Q: The target is a cupin domain-containing (S)-ureidoglycine aminohydrolase from Roseobacteraceae, or possibly one domain of it: MTAAAGQGAFCPQTDIPNPETPMSLLVPLDPSPDFAPKEATAAPERLLEGAPSFKTWELDTALAEAAKWGKIRTGIWEATAGKTISIKGETFEFCHILSGRCEISEDGGETHVFGAGDSFVMKPGFTGSRNTLETVKKIFVIAS

The starting binder is a nanobody: EVQLVESGGGLVQAGGSLRLSCVASGIELGKYIMAWYRQPPGNERDWVATIFGGSGYYADSVKGRFTVSRDNAKNTLYLQMNSLEPEDTATYYCWDFKREIWGQGTLVTVSS

Here is the predicted structure of the unmutated complex.
């Protein structure tokens, strides 16, 4: 995919034309992104404890929309302390914890504690909870 | 085959109480996150309550009036509805989050 940077129609906004420059097929992940995240809070039906807030930085949405084997999302996610229901349905999720601490509990199963440097997978069909004990920042890869 | 069957609905005067039941077959309810939803006439389904483990969680509109509970020996989910208001009129459904299945619903009508 190739994009040319340049002067578009008369427009005072910064020069972020669609797309600007040829994009490399190698996309580095910056764990401290410089762009604004999507912000959210827990849906009422999923909130168990506290009032966690979430920030999501989507790093490569072009692959998510164009991949021939399905949708792949990659990015950085941050959550403040709180407990929510976690349901994957038909999605697969890989997580790598950059900082913070959380408990992941499978409904009817075991609880695991994860902190900085830990990784885990939630397979399709996973149902359980996430209890964020200290604000978590993670790398995620979601396939659906 | 997995099925959820709701019962206990009916006509009740405002201020009254009803207890709804959702009996499951083909699964063990005690191992799963379950919820109650309701669909008022002509409207979309709204979340009412969720049970996770032994704890219940509630929409603001029903907090303090409704209680969700579960009897694992009978494989039954309950919704105790007290201080009913006409706005609680709806078809009530139980929901299995993991399997994404609904029951057939039970109608509750609250008259003023």
């Amino acid at each position: 995919m190739t994009a040319a940077a340049g002067q578009g129609a008369f427009c005072p906004q910064t020069d972020i034309p669609n797309p600007e420059t040829p994009m490399s097929l190698l996309v580095p992940l910056d764990p401290s992104p410089d762009f604004a995240p999507k912000e959210a809070t827990a849906a009422p039906e999923r909130l168990l404890e506290g009032a966690p807030s979430f920030k999501t930085w989507e790093l490569d949405t072009a692959l998510a929309e164009a991949a021939k084997w399905g949708k792949i999302r990659t990015g950085i996610w941050e959550a403040t302390a709180g407990k929510t229901i976690s349901i994957k349905g038909e999605t697969f999720e890989f997580c790598h914890i950059l900082s913070g601490r959380c408990e992941i509990s499978e409904d009817g199963g075991e609880t695991h504690v994860f902190g900085a440097g830990d990784s885990f997978v939630m397979k399709p069909g996973f149902t359980g909870s996430r209890n964020t004990l200290e604000t978590v920042k993670k790398i995620f890869v979601i396939a659906s | 085959e997995v099925q959820l069957v709701e019962s206990g609905g009916g006509l009740v005067q405002a201020g009254g109480s009803l207890r709804l039941s959702c009996v499951a077959s083909g699964i063990e309810l005690g191992k799963y996150i379950m919820a109650w939803y309701r669909q008022p006439p002509g409207n979309e389904r709204d979340w009412v309550a969720t049970i996770f483990g032994g704890s219940g969680y509630y929409a603001d509109s029903v907090k303090g009036r409704f209680t969700v509970s579960r009897d694992n020996a009978k494989n039954t989910l309950y919704l105790q509805m007290n201080s009913l208001e006409p706005e609680d009129t709806a078809t009530y459904y139980c929901w299995d989050f993991k399997r994404e299945i609904w029951g057939q619903g039970t109608l509750v009508t609250v008259s003023s």

Where do they meet?

A: Numbering each chain sequentially, the nanobody's Ile33 in CDR1 rests against target Ile85 and Thr127, and framework Trp47 against target Pro44 and Glu45. In CDR2, Phe52 and Tyr57 share target Leu48, with Phe52 also reaching Asp107, Gly128 and Ser129. In CDR3, Phe97 meets target Ile87 and Lys98 meets Gly125. All structures and binding outcomes here are computed, not measured.

Q: What does the nanobody mutation Gly56Trp do?

A: The modelled interaction gets weaker. Gly56 has no steady target contact, and the mutant cannot be placed reliably, so contacts offer no explanation.

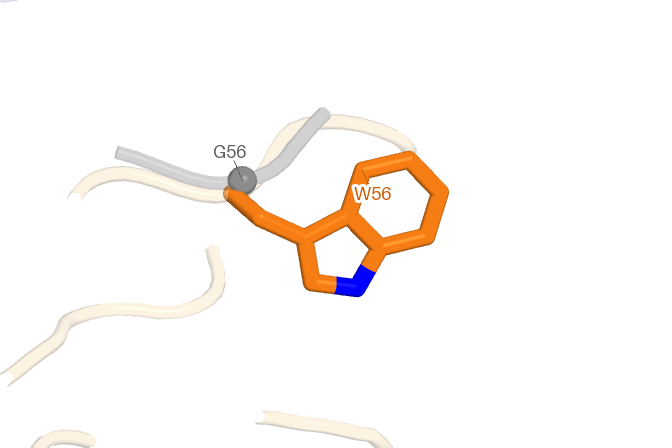
Gly56Trp, with no target residue near enough to draw; close-ups show old side chains gray, new ones orange and target residues blue. The close-ups each come from a single predicted structure, whose polar contacts are dashed; a bond that most other predictions lack is treated as absent in the text.

Q: And Ile33Lys?

A: It weakens the modelled interaction. The mutant's position is uncertain, but a charge probably suits target Ile85 less well than a hydrocarbon does.

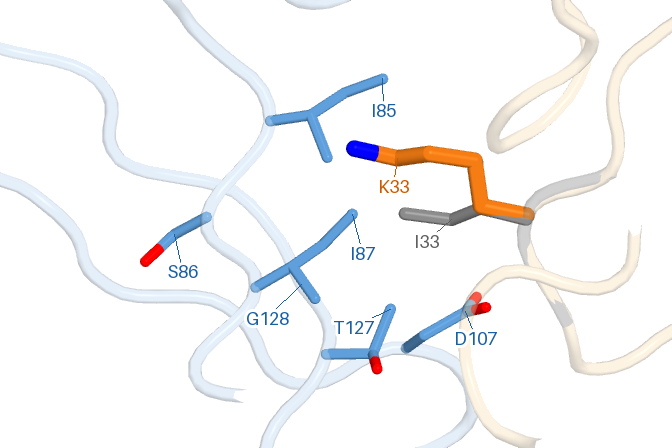
Ile33Lys, laid onto the earlier pose, near target Ile85, Asp107 and Thr127.

Q: What about Tyr57Asp with Phe97Tyr?

A: The modelled interaction is weaker, with no dependable pose. Both mutations add polarity where the binder meets hydrophobic target residues, Leu48 and Ile87, and either could be responsible.

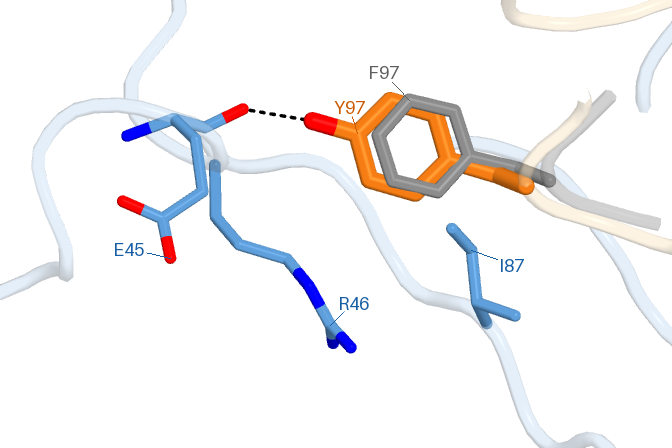
Phe97Tyr beside target Glu45, Arg46 and Ile87.

Q: Ile33Val with Phe52Val?

A: Together they weaken the modelled interaction. Smaller side chains may cover target Ile85 and Leu48 less fully, though the new contacts are unclear.

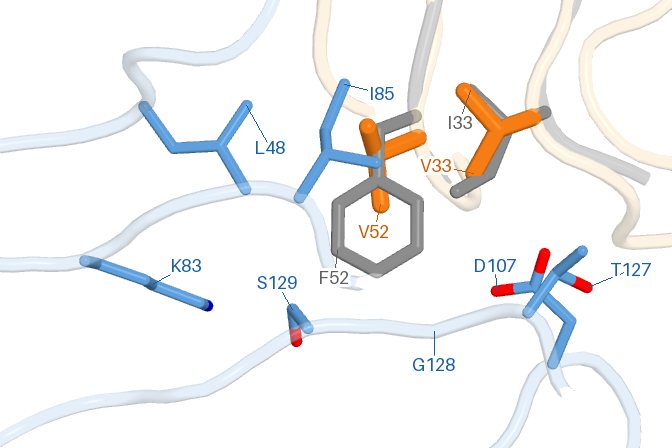
Ile33Val and Phe52Val near target Leu48, Ile85 and Asp107.

Q: How does Thr50Ile with Phe52Leu fare?

A: The modelled interaction weakens. Thr50 in CDR2 only grazes target Glu45 and Ile85, whereas Phe52 makes broad contact. Losing the ring may matter, but the pose is uncertain and neither mutation is isolated.

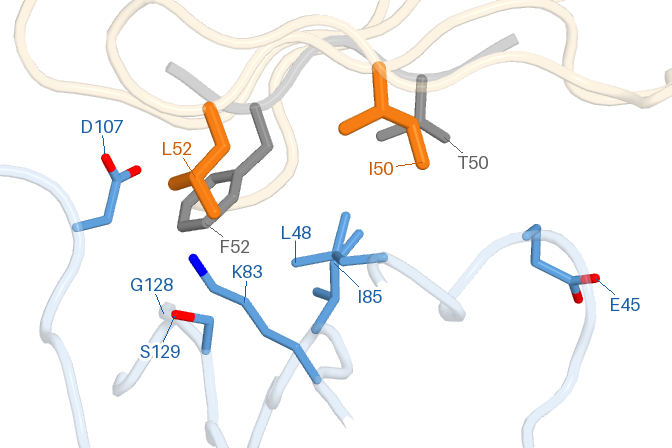
Thr50Ile and Phe52Leu near target Glu45, Leu48 and Ile85.

Q: And Thr50Val alone?

A: This too gives a weaker modelled interaction. Valine replaces threonine's hydroxyl with a methyl, hinting that polarity helps here, though no reliable pose shows how.

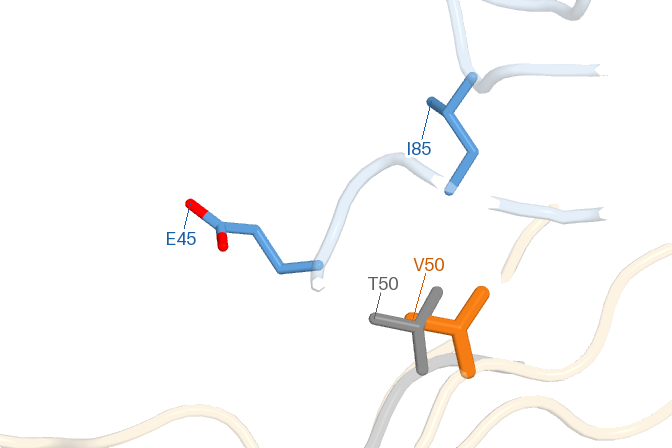
Thr50Val beside target Glu45 and Ile85.

Q: What happens with Gly56Trp and Tyr57Asn?

A: The modelled interaction gets stronger, making this the best design so far. Where Tyr57 leaned on target Leu48, Asn57 lies against Leu47 and hydrogen-bonds to the backbone of Pro44 and Leu47. Trp56 only brushes target Leu48.

Elsewhere, binder Lys31 gains a backbone-to-backbone hydrogen bond with target Gly108, binder Tyr32 meets Asp107 and Gly108, and binder Ile33 leaves Thr127. Since Gly56Trp alone was unfavorable, asparagine's short amide probably drives the gain, though the two may cooperate.

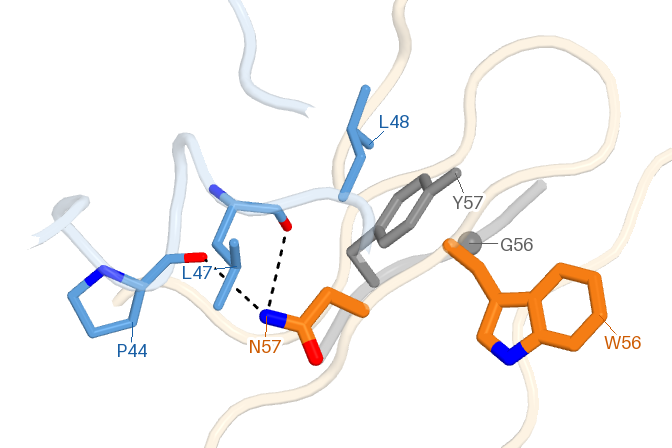
Gly56Trp and Tyr57Asn with target Pro44, Leu47 and Leu48.

Q: Keeping both, what does Lys98Asn do?

A: It makes the modelled interaction weaker. Lys98 now lies along target Asp107 and Thr127, hydrogen-bonding to the Asp107 backbone. Asparagine hardly reaches either, probably being too short, and binder Phe97 loses contact with target Ile85.

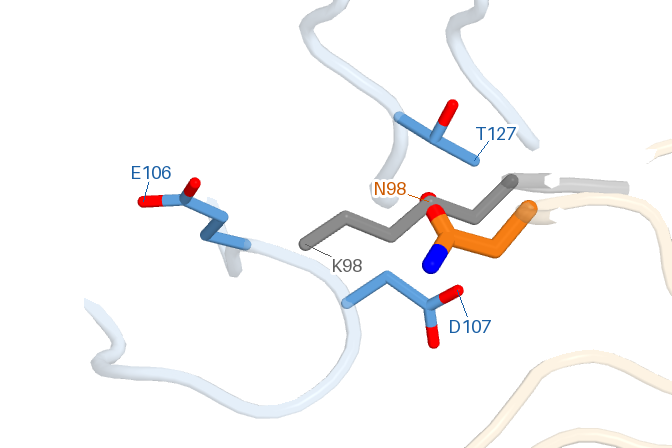
Lys98Asn near target Glu106, Asp107 and Thr127.

Q: And Ile33Asp?

A: The modelled interaction becomes far weaker, with no trustworthy pose. Ile33 contacts target Ile85, Asp107 and Gly128, and its backbone hydrogen-bonds to Asp107. A carboxylate plausibly fits badly between a hydrophobic residue and another acid.

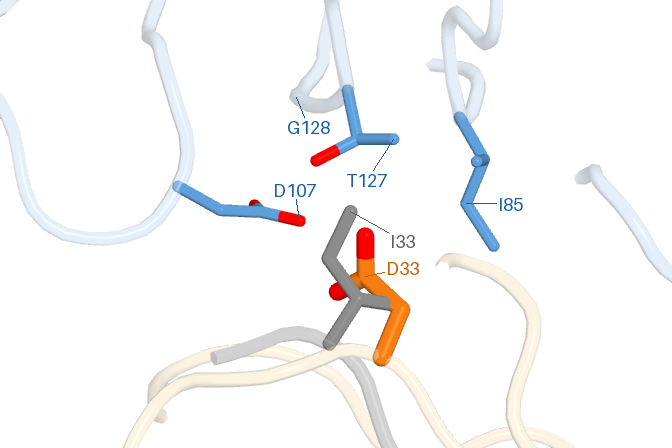
Ile33Asp among target Ile85, Asp107, Thr127 and Gly128.

Q: What about Gly53Lys in CDR2?

A: A stronger modelled interaction results, so Lys53 is kept. Glycine has no steady contact, while lysine skims target Gly109 and Thr111. Binder Lys98 loses its hydrogen bond to target Asp107, so the contacts do not readily explain the gain.

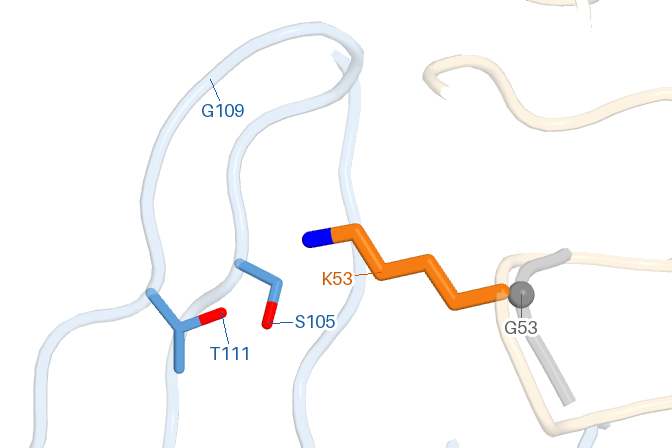
Gly53Lys near target Ser105, Gly109 and Thr111.

Q: How does Lys98Asn fare in this background?

A: Again the modelled interaction weakens. Asparagine keeps contact with target Asp107 but loses Thr127, suggesting that lysine's reach matters even without its hydrogen bond.

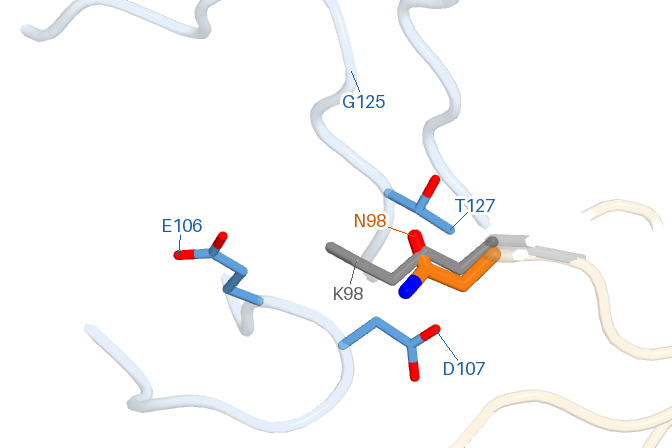
Lys98Asn with target Asp107, Gly125 and Thr127.

Q: Phe97Asp?

A: That weakens the modelled interaction. The ring covers target Ile85 and Ile87, whereas aspartate retains only Ile87 and sits near target Asp107. Lost hydrophobic contact and charge repulsion are both likely costs.

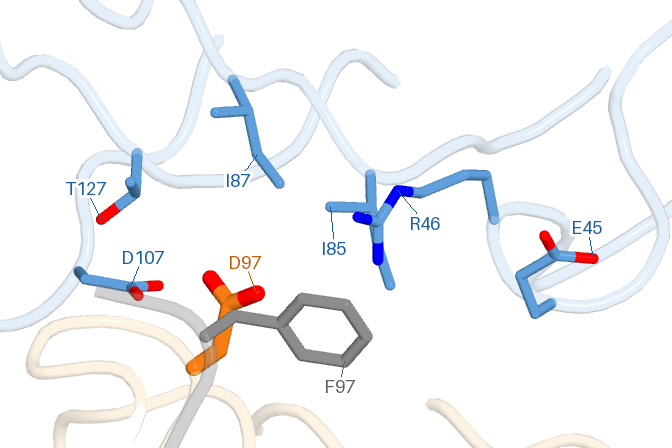
Phe97Asp near target Ile85, Ile87 and Asp107.

Q: What does Tyr32Ala do in CDR1?

A: It strengthens the modelled interaction and joins the best design so far. Alanine gives up most of tyrosine's contact with target Asp107 and Gly108, but binder Lys31 settles against Gly108, binder Phe52 gains Asp107, and binder Ile33 shifts its packing from Asp107 to Thr127. Removing bulk may let these residues seat better.

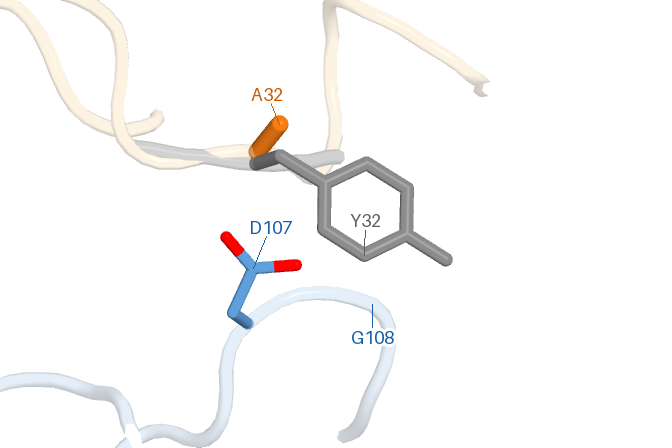
Tyr32Ala beside target Asp107 and Gly108.

Q: And Ser55Gly with Phe97Leu?

A: The modelled interaction gets much weaker, and the mutant's placement is uncertain. Ser55 in CDR2 touches target Leu48 and hydrogen-bonds to Glu49 and Lys83, while Phe97 covers target Ile85 and Ile87. Losing the hydroxyl, the ring or both could explain it.

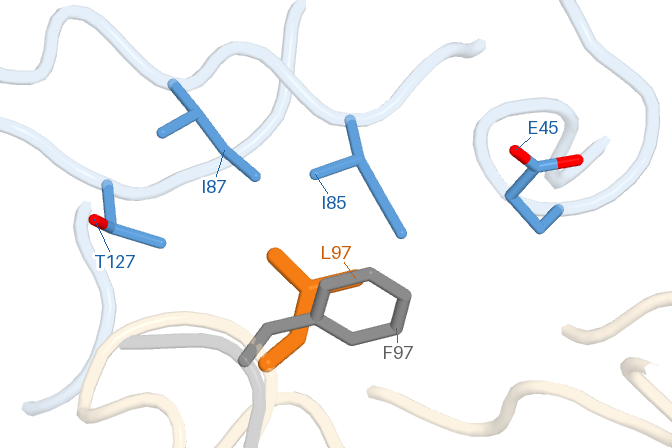
Phe97Leu, laid onto the earlier pose, near target Ile85 and Ile87.

Q: Lys31Ala with Phe52Asp?

A: This pair leaves the modelled interaction weaker. Ala31 preserves the backbone bond to target Gly108 but not the packing. Asp52 keeps target Leu48 and loses Ser105, Asp107, Gly128 and Ser129. Among other shifts, binder Lys53 loses a hydrogen bond to the target's Gly109 backbone. The missing ring seems the likelier cause, though it is not isolated.

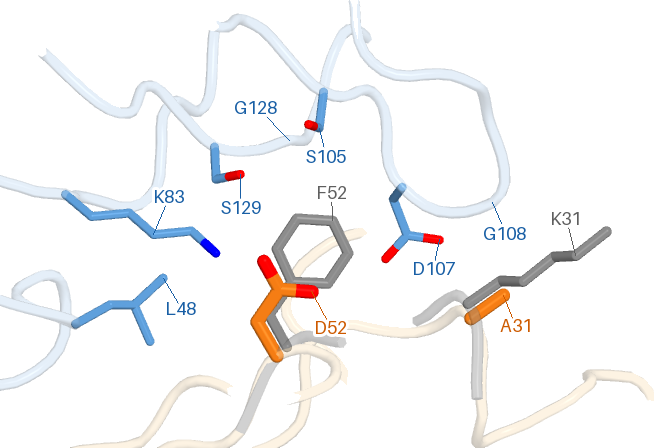
Lys31Ala and Phe52Asp near target Leu48, Asp107 and Gly108.

Q: What about Ala32Gly with Arg99Thr?

A: The modelled interaction is far weaker. Binder residue 32 only grazes target Asp107 either way, but Arg99 in CDR3 forms a salt bridge with it, and threonine makes no steady contact. That loss probably matters, although glycine could also loosen CDR1.

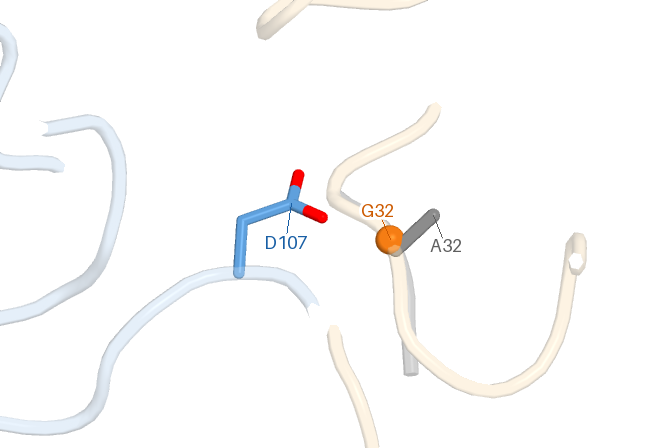
Ala32Gly beside target Asp107.

Q: And Asn57Met?

A: It greatly weakens the modelled interaction, leaving no reliable pose. Asn57 nestles against target Leu47 and Leu48 and hydrogen-bonds to the Leu47 backbone. Methionine lacks the amide, which suggests that this bond matters more than added hydrophobic surface.

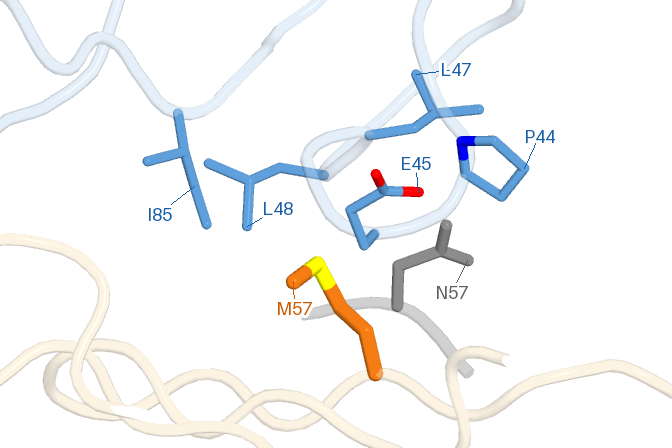
Asn57Met near target Pro44, Leu47 and Leu48.

Q: Which design is best overall?

A: The one carrying Tyr32Ala, Gly53Lys, Gly56Trp and Tyr57Asn, with a confidently predicted interface and a far stronger modelled interaction than the start: EVQLVESGGGLVQAGGSLRLSCVASGIELGKAIMAWYRQPPGNERDWVATIFKGSWNYADSVKGRFTVSRDNAKNTLYLQMNSLEPEDTATYYCWDFKREIWGQGTLVTVSS

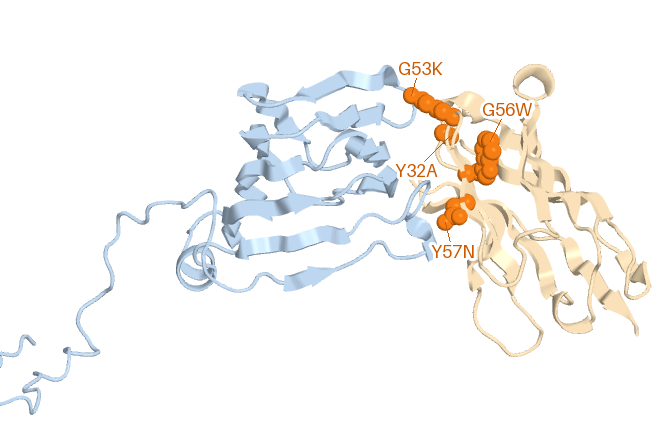
The final complex, with the target pale blue, the binder pale orange and mutated side chains as orange spheres.

Q: What does this target want from a binder?

A: The predictions favor hydrophobic contact from binder Ile33, Phe52 and Phe97 across target Leu48, Ile85 and Ile87, with binder Trp47 against Pro44 and Glu45. Around these they favor small hydrogen-bonding residues: Asn57 for the target's Leu47 backbone and probably Ser55 for Glu49 and Lys83. Long, positive side chains at binder 98 and 99 appear to suit target Asp107, while binder 31 and 33 bond to that loop through their backbones.

They also prefer alanine to tyrosine at binder 32, lysine to glycine at 53 and threonine to valine at 50. They disfavor charge at 33, aspartate at 97, methionine at 57 and asparagine at 98. Replacing Phe52, Ser55 or Arg99 looks costly too, though that evidence comes only from paired mutations.